# Mutating a nanobody against a carrier domain-containing protein

The target is a carrier domain-containing protein from Candidatus Kaiserbacteria bacterium.

Target sequence: MKSYDEIVSEVKELIALKFNFPLEEIQPSSNISTLAKDSIQLFELLLSFEQYYQMEAAYEDVVQMHTVEDVTKYLAKNKYGVTQ

Starting nanobody, numbered sequentially rather than by an antibody scheme: QVQLQESGGGLVQAGGSLRLSCAASGSTSRILYMGWYRQAPGKEREFVAGILRSGIAAYADSVKGRFTISRDNAKNTVYLQMNSLKPEDTAVYYCAVGERSPYGTNGNVNKDPDYWGQGTQVTVSS

This is the structural model for those sequences.
Amino acid sequence: MKSYDEIVSEVKELIALKFNFPLEEIQPSSNISTLAKDSIQLFELLLSFEQYYQMEAAYEDVVQMHTVEDVTKYLAKNKYGVTQ
Amino acid sequence: QVQLQESGGGLVQAGGSLRLSCAASGSTSRILYMGWYRQAPGKEREFVAGILRSGIAAYADSVKGRFTISRDNAKNTVYLQMNSLKPEDTAVYYCAVGERSPYGTNGNVNKDPDYWGQGTQVTVSS
Repeated sequence: MKSYDEIVSEVKELIALKFNFPLEEIQPSSNISTLAKDSIQLFELLLSFEQYYQMEAAYEDVVQMHTVEDVTKYLAKNKYGVTQ
Repeated sequence: QVQLQESGGGLVQAGGSLRLSCAASGSTSRILYMGWYRQAPGKEREFVAGILRSGIAAYADSVKGRFTISRDNAKNTVYLQMNSLKPEDTAVYYCAVGERSPYGTNGNVNKDPDYWGQGTQVTVSS
């Protein structure tokens, strides 16, 4: 069972790894598309999330998620059944 | 185990089109990612296009606007429509598949697919 804070930490770590971006500069309010260099990085991040969390995100949900916090809340609700 | 069967390669003149197909068989329920890669002689294998079950796709810059990836989830088949072909597109094209990762690891955070096809030759003459 993962806590909300553990999910936040994992999301930041995946972003830092896939974007080659400093982990300490990523905040819950950070806009993910702004951190990416290109659409391939965004695609790779989405793939990594789906592989790591063993889930499929619907297109309609993906287009609504902009920040680290948005992704965290989505995972918390839809994968782990937890809230902040 | 997943087996991949590619088809559709061949010889075509510059400006022409080809459509590649790749059907996945075997234990296909965990397939998440399907993609196309290519390798020209003496070069490293490079990403061409990839697609998720949702239909979300990405392309290498060198093929954007000319190539279209699509998939039929019911048939576990991925396609690559290749238009406006250039001699620089000459390569062996490989179908590849990625499965969902085991819990608790970031082992699939790089782009290495789990299964690969045998490849199909595409040759674009000037």

All structures and changes in binding below are computed, not measured.

## Candidate 1: A58I and N106I

The binder's A58, in CDR2, rests against target F43, while N106, in CDR3, touches target Y52. In this model, the two mutations appear to improve binding, and the candidate becomes the parent sequence.

I58 reaches target S39, I40 and F43, and I106 lies against target K18. The pose shifts, and the binder's G107 backbone gains hydrogen bonds to target K18, S48 and Q51. These may explain the gain, though neither mutation can be credited alone.

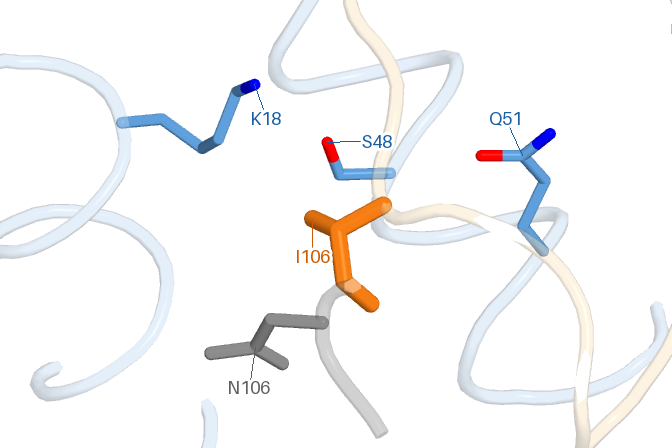
N106I near target K18, S48 and Q51, with the old binder laid onto the new pose (old side chain gray, new orange, target residues blue). These views use one predicted model apiece and draw its polar contacts as dashes; the text goes by what most predictions agree on, which may be fewer bonds.

## Candidate 2: I56L and S101Y

I56 in CDR2 contacts target L46, Y59 and V62, and the backbone of S101 in CDR3 hydrogen-bonds to target Q54. The mutations may render the binder far less potent, by prediction, and are dropped.

No reliable pose emerges, so contacts cannot explain the loss.

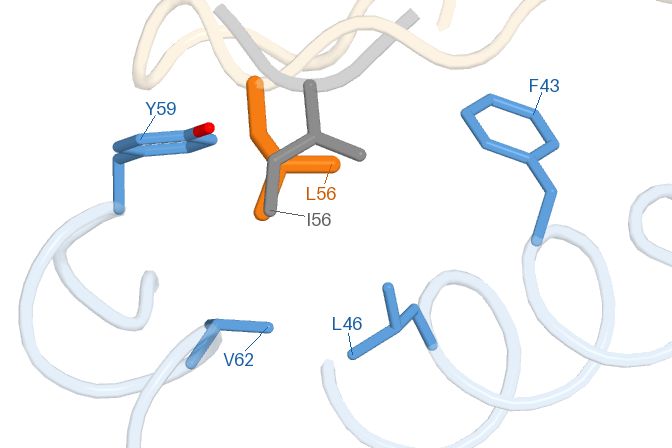
I56L beside target F43, L46, Y59 and V62.

## Candidate 3: S54Y and V109Y

S54 in CDR2 touches target Y59. V109 in CDR3 lies against target F43 and E44, with a backbone hydrogen bond to the latter. In silico, the pair should lower affinity sharply, so the parent sequence stays.

The binder cannot be placed with confidence. One or both tyrosines may be too large.

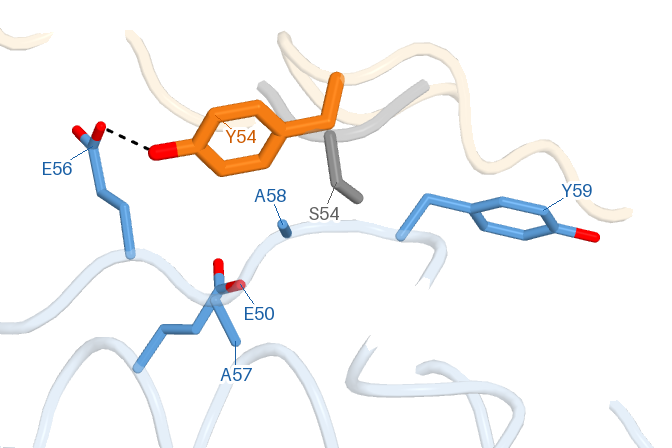
S54Y with target E50, E56, A57, A58 and Y59.

## Candidate 4: R100F and G107N

In CDR3, R100 touches target Q54 and forms a salt bridge with target E56, while G107 makes its backbone bonds to target K18, S48 and Q51. Per the model, binding moves downward, and neither mutation is kept.

The new pose is uncertain. Phenylalanine cannot form the salt bridge, which is one plausible cost.

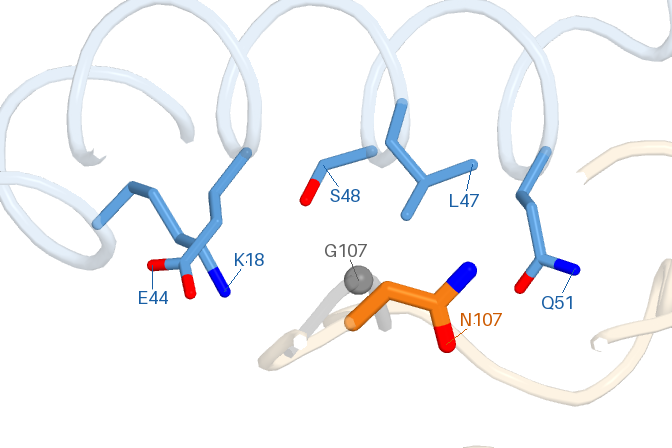
G107N among target K18, E44, L47, S48 and Q51.

## Candidate 5: Y33L and I58A

Y33 in CDR1 contacts target F43 and L47, and I58 covers target S39, I40 and F43. In this model, the mutations appear to leave the binder far better at binding, and both enter the parent sequence.

L33 keeps target F43, and the restored alanine keeps I40 and F43. Binder F47 and V109 now reach target I40, and framework K64 hydrogen-bonds to target S39, although G107 loses its bond to target Q51. The smaller side chains may together let this target helix settle closer.

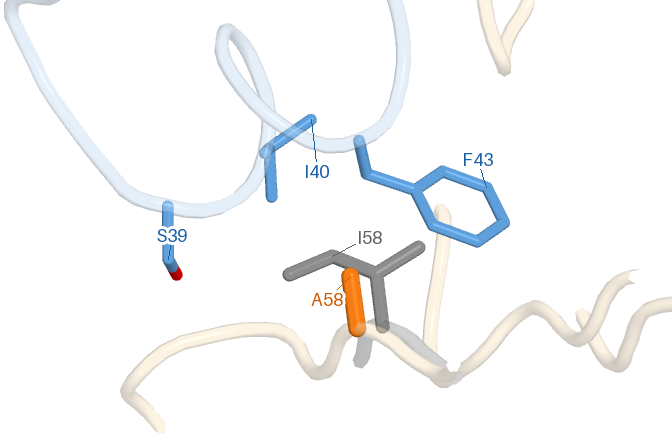
I58A next to target S39, I40 and F43.

## Candidate 6: S101T and D112T

In CDR3, S101 now only grazes target Q51, and D112 rests on target L47. The pair is predicted to render the binder less potent and is discarded.

T101 makes a backbone hydrogen bond to target Q54, but T112 has no lasting contact. Binder I106 loses target L17 and K18, and G107 loses its bond to K18. These losses may outweigh the contacts gained elsewhere.

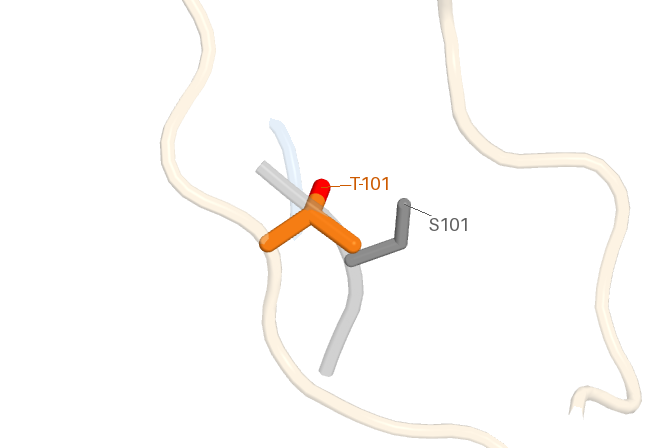
S101T, with no target residue near enough to be drawn.

## Candidate 7: I56F and A58M

Binder I56 sits against target L46, Y59 and V62, and binder A58 against target I40 and F43. In silico, the mutations should greatly lower affinity, and they are not retained.

There is no dependable pose to inspect. Enlarging both CDR2 side chains may overfill this hydrophobic region.

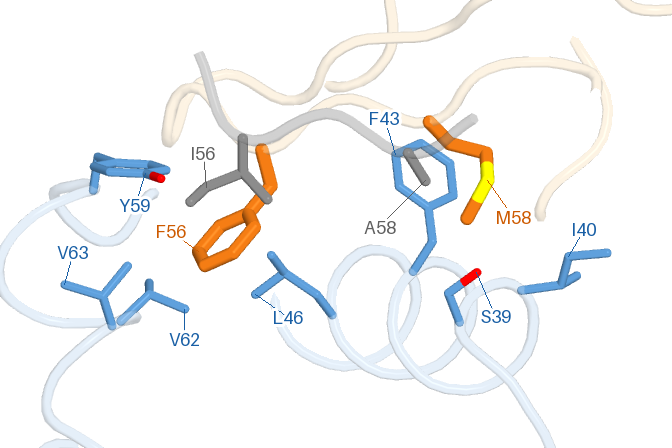
I56F and A58M with target S39, I40, F43, L46, Y59, V62 and V63.

## Candidate 8: L52V

L52 in CDR2 touches target F43, L46 and L47. Per the model, binding moves upward, and V52 joins the parent sequence.

Valine keeps only the F43 contact. Binder S54 gains target A58, while D112 loses target L47. The benefit belongs to this single mutation, perhaps because a shorter hydrophobic side chain lets CDR2 sit more comfortably.

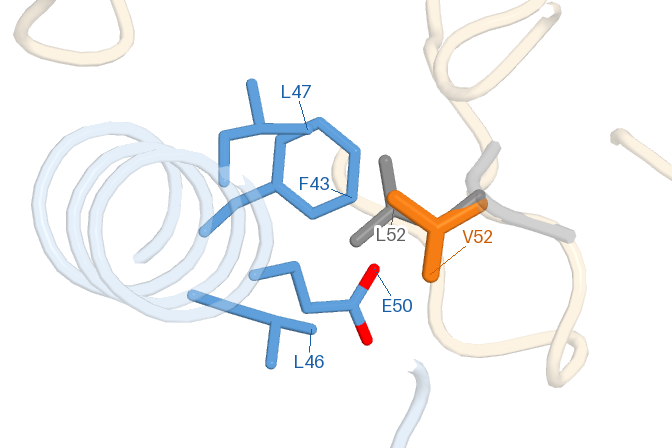
L52V facing target F43, L46, L47 and E50.

## Candidate 9: S101T

In the current parent sequence, the S101 backbone hydrogen-bonds to target Q54. In this model, threonine appears to leave the binder worse at binding, so serine stays.

T101 keeps that bond and adds one to target Q51. However, I106 trades target L17 for E10 and E13, and G107 loses its bond to target K18. Similar changes accompany candidate 6, suggesting that the branched side chain displaces the rest of CDR3.

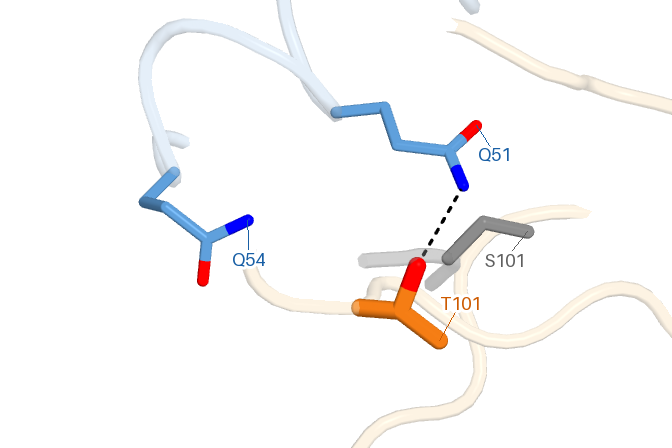
S101T beside target Q51 and Q54.

## Candidate 10: S54G and Y103F

S54 contacts target A58 and Y59, whereas Y103 in CDR3 has no stable partner on the target. The mutations may render the binder less potent, according to the prediction, and are set aside.

G54 merely brushes target E56, A57 and Y59, and F103 remains unengaged. Lost serine packing is a plausible cause, but an indirect effect of F103 cannot be excluded.

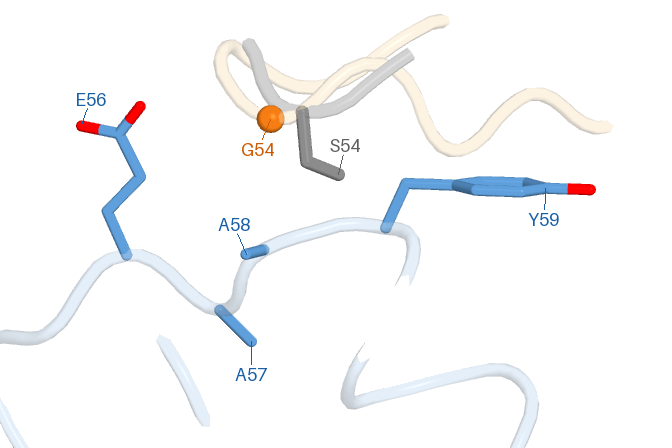
S54G near target E56, A57, A58 and Y59.

## Candidate 11: G50Y and G107Y

G50 in CDR2 lightly touches target F43, and the G107 backbone bonds to target K18 and S48. In silico, affinity should fall steeply, so both glycines remain.

The model finds no convincing pose. Aromatic rings may simply need more room than these sites offer.

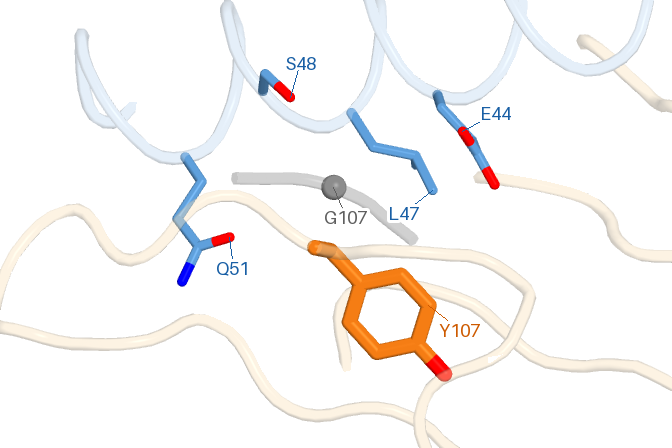
G107Y with target E44, L47, S48 and Q51.

## Candidate 12: S101H and N108Y

S101 has its backbone bond to target Q54, while N108 in CDR3 skims target K18 and E44. Per the model, binding moves far downward, and the parent sequence stands.

H101 makes backbone bonds to target Q51 and Q54, but Y108 finds no consistent contact. As with S101T, I106 loses target L17 and G107 its bond to target K18, again suggesting a displaced CDR3.

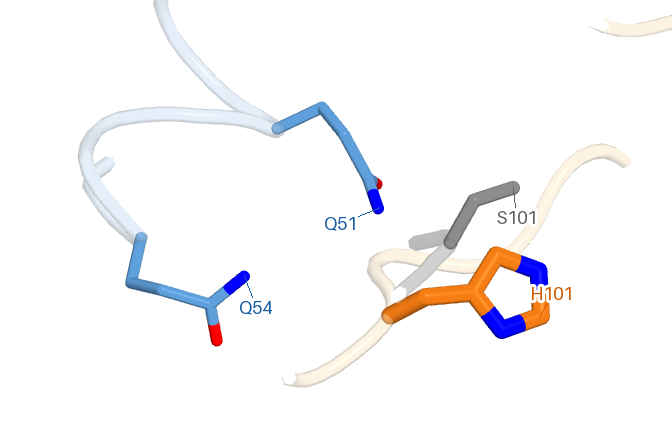
S101H alongside target Q51 and Q54.

## Candidate 13: S101R and G107A

Both original residues bond through their backbones, S101 to target Q54 and G107 to target K18 and S48. In this model, the pair appears to weaken binding and is dropped.

R101 retains its bond and leans on target Q51. A107 keeps the bond to K18 but not to S48. That loss may matter, though either mutation could cause it.

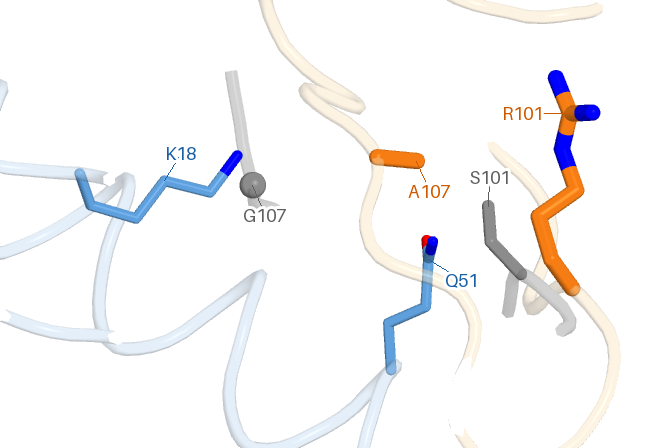
G107A and S101R near target K18 and Q51, with the old binder laid onto the new pose.

## Candidate 14: G107Y and V109P

G107 bonds to target K18 and S48. V109 contacts target I40, F43 and E44, with a backbone bond to E44. The mutations are predicted to render the binder far less potent, and neither is kept.

Y107 touches target Q51, but the backbone bonds at both positions disappear and P109 has no steady partner. Proline lacks an amide hydrogen and restricts the backbone, so it may distort the loop, as may the bulky tyrosine.

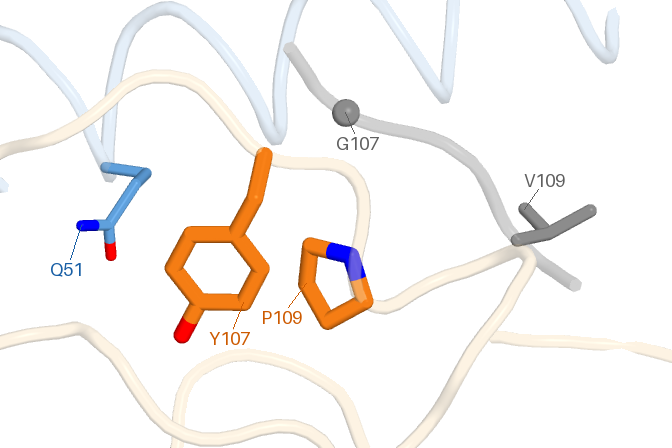
G107Y and V109P near target Q51, with the old binder laid onto the new pose.

## Candidate 15: L33F and G107V

L33 currently touches target F43 and L47, and G107 still bonds to target K18 and S48. In silico, the pair should raise affinity, and both mutations pass into the parent sequence.

F33 rests on target L47. V107 preserves both backbone bonds and adds packing against target L47, S48 and Q51. Binder V52 gains target L46 and T105 gains target Y52, while L32 and V109 lose some contacts. Valine may fill space without disturbing the backbone, but its effect cannot be separated from that of F33.

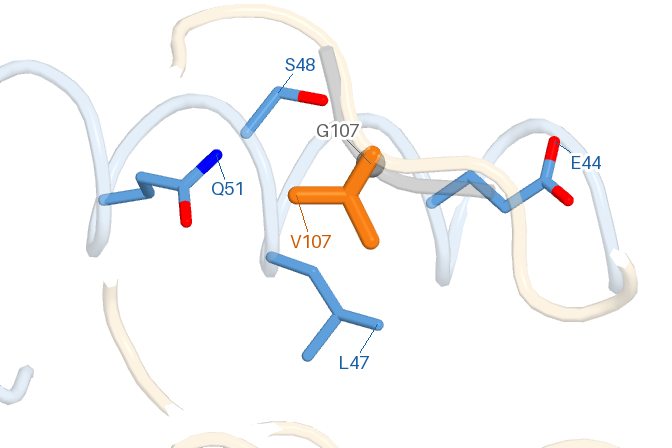
G107V among target E44, L47, S48 and Q51.

## Candidate 16: I106Q

I106 lies against target L17 and K18. Per the model, binding moves neither appreciably up nor down, and isoleucine stays.

Q106 touches the same residues, although V52 loses target L46. Glutamine's methylene groups may supply similar packing despite its polar tip.

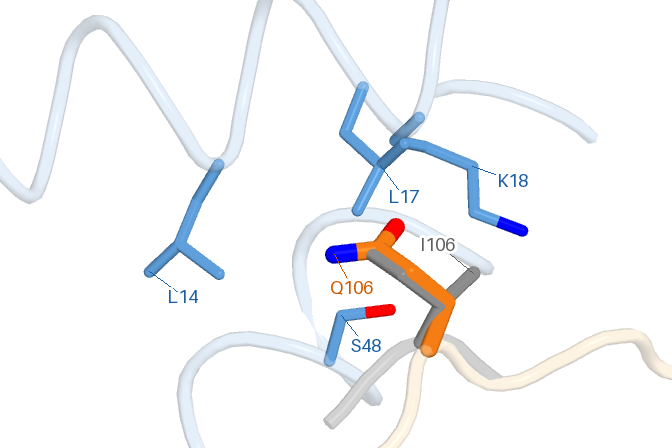
I106Q beside target L14, L17, K18 and S48.

## The final design

Candidate 15 is the best overall and is predicted to bind far better than the starting nanobody. Its net mutations are Y33F, L52V, N106I and G107V.

Final sequence: QVQLQESGGGLVQAGGSLRLSCAASGSTSRILFMGWYRQAPGKEREFVAGIVRSGIAAYADSVKGRFTISRDNAKNTVYLQMNSLKPEDTAVYYCAVGERSPYGTIVNVNKDPDYWGQGTQVTVSS

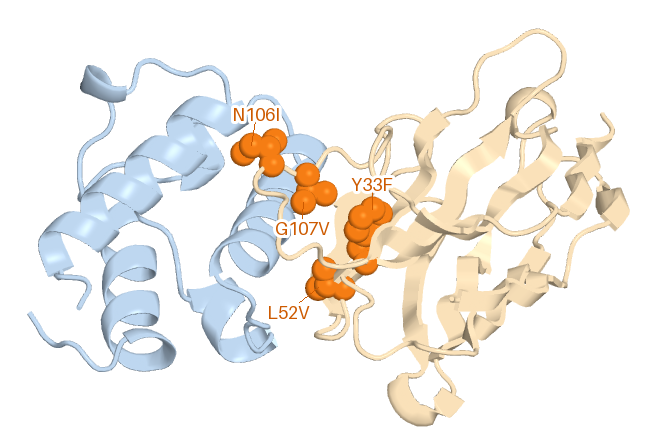
The final complex, with the target pale blue, the binder pale orange and side chains that differ from the start as orange spheres.

## What this target wants from a binder

The predictions favor compact hydrophobic side chains in CDR2. Binder V52, I56 and A58 cover target F43, L46, Y59 and V62, with the clearest evidence for valine at 52. Nearby, binder L32 and F33 meet target L47, framework F47 meets target I40, and the small S54 fits against target A58 and Y59.

The favored design also keeps polar anchors: R53 and R100 form salt bridges with target E56, and K64 bonds to target S39. In CDR3, the predictions favor preserving backbone hydrogen bonds from S101 to target Q51 and Q54, from V107 to target K18 and S48, and from V109 to target E44. Position 106 accepts isoleucine or glutamine.

The predictions disfavor replacing S101, although only threonine is tested alone. They also disfavor candidates that replace I56, put tyrosine at 50, 54 or 107–109, or put proline at 109. Those warnings come from paired mutations, so they apply most firmly to the combinations tried.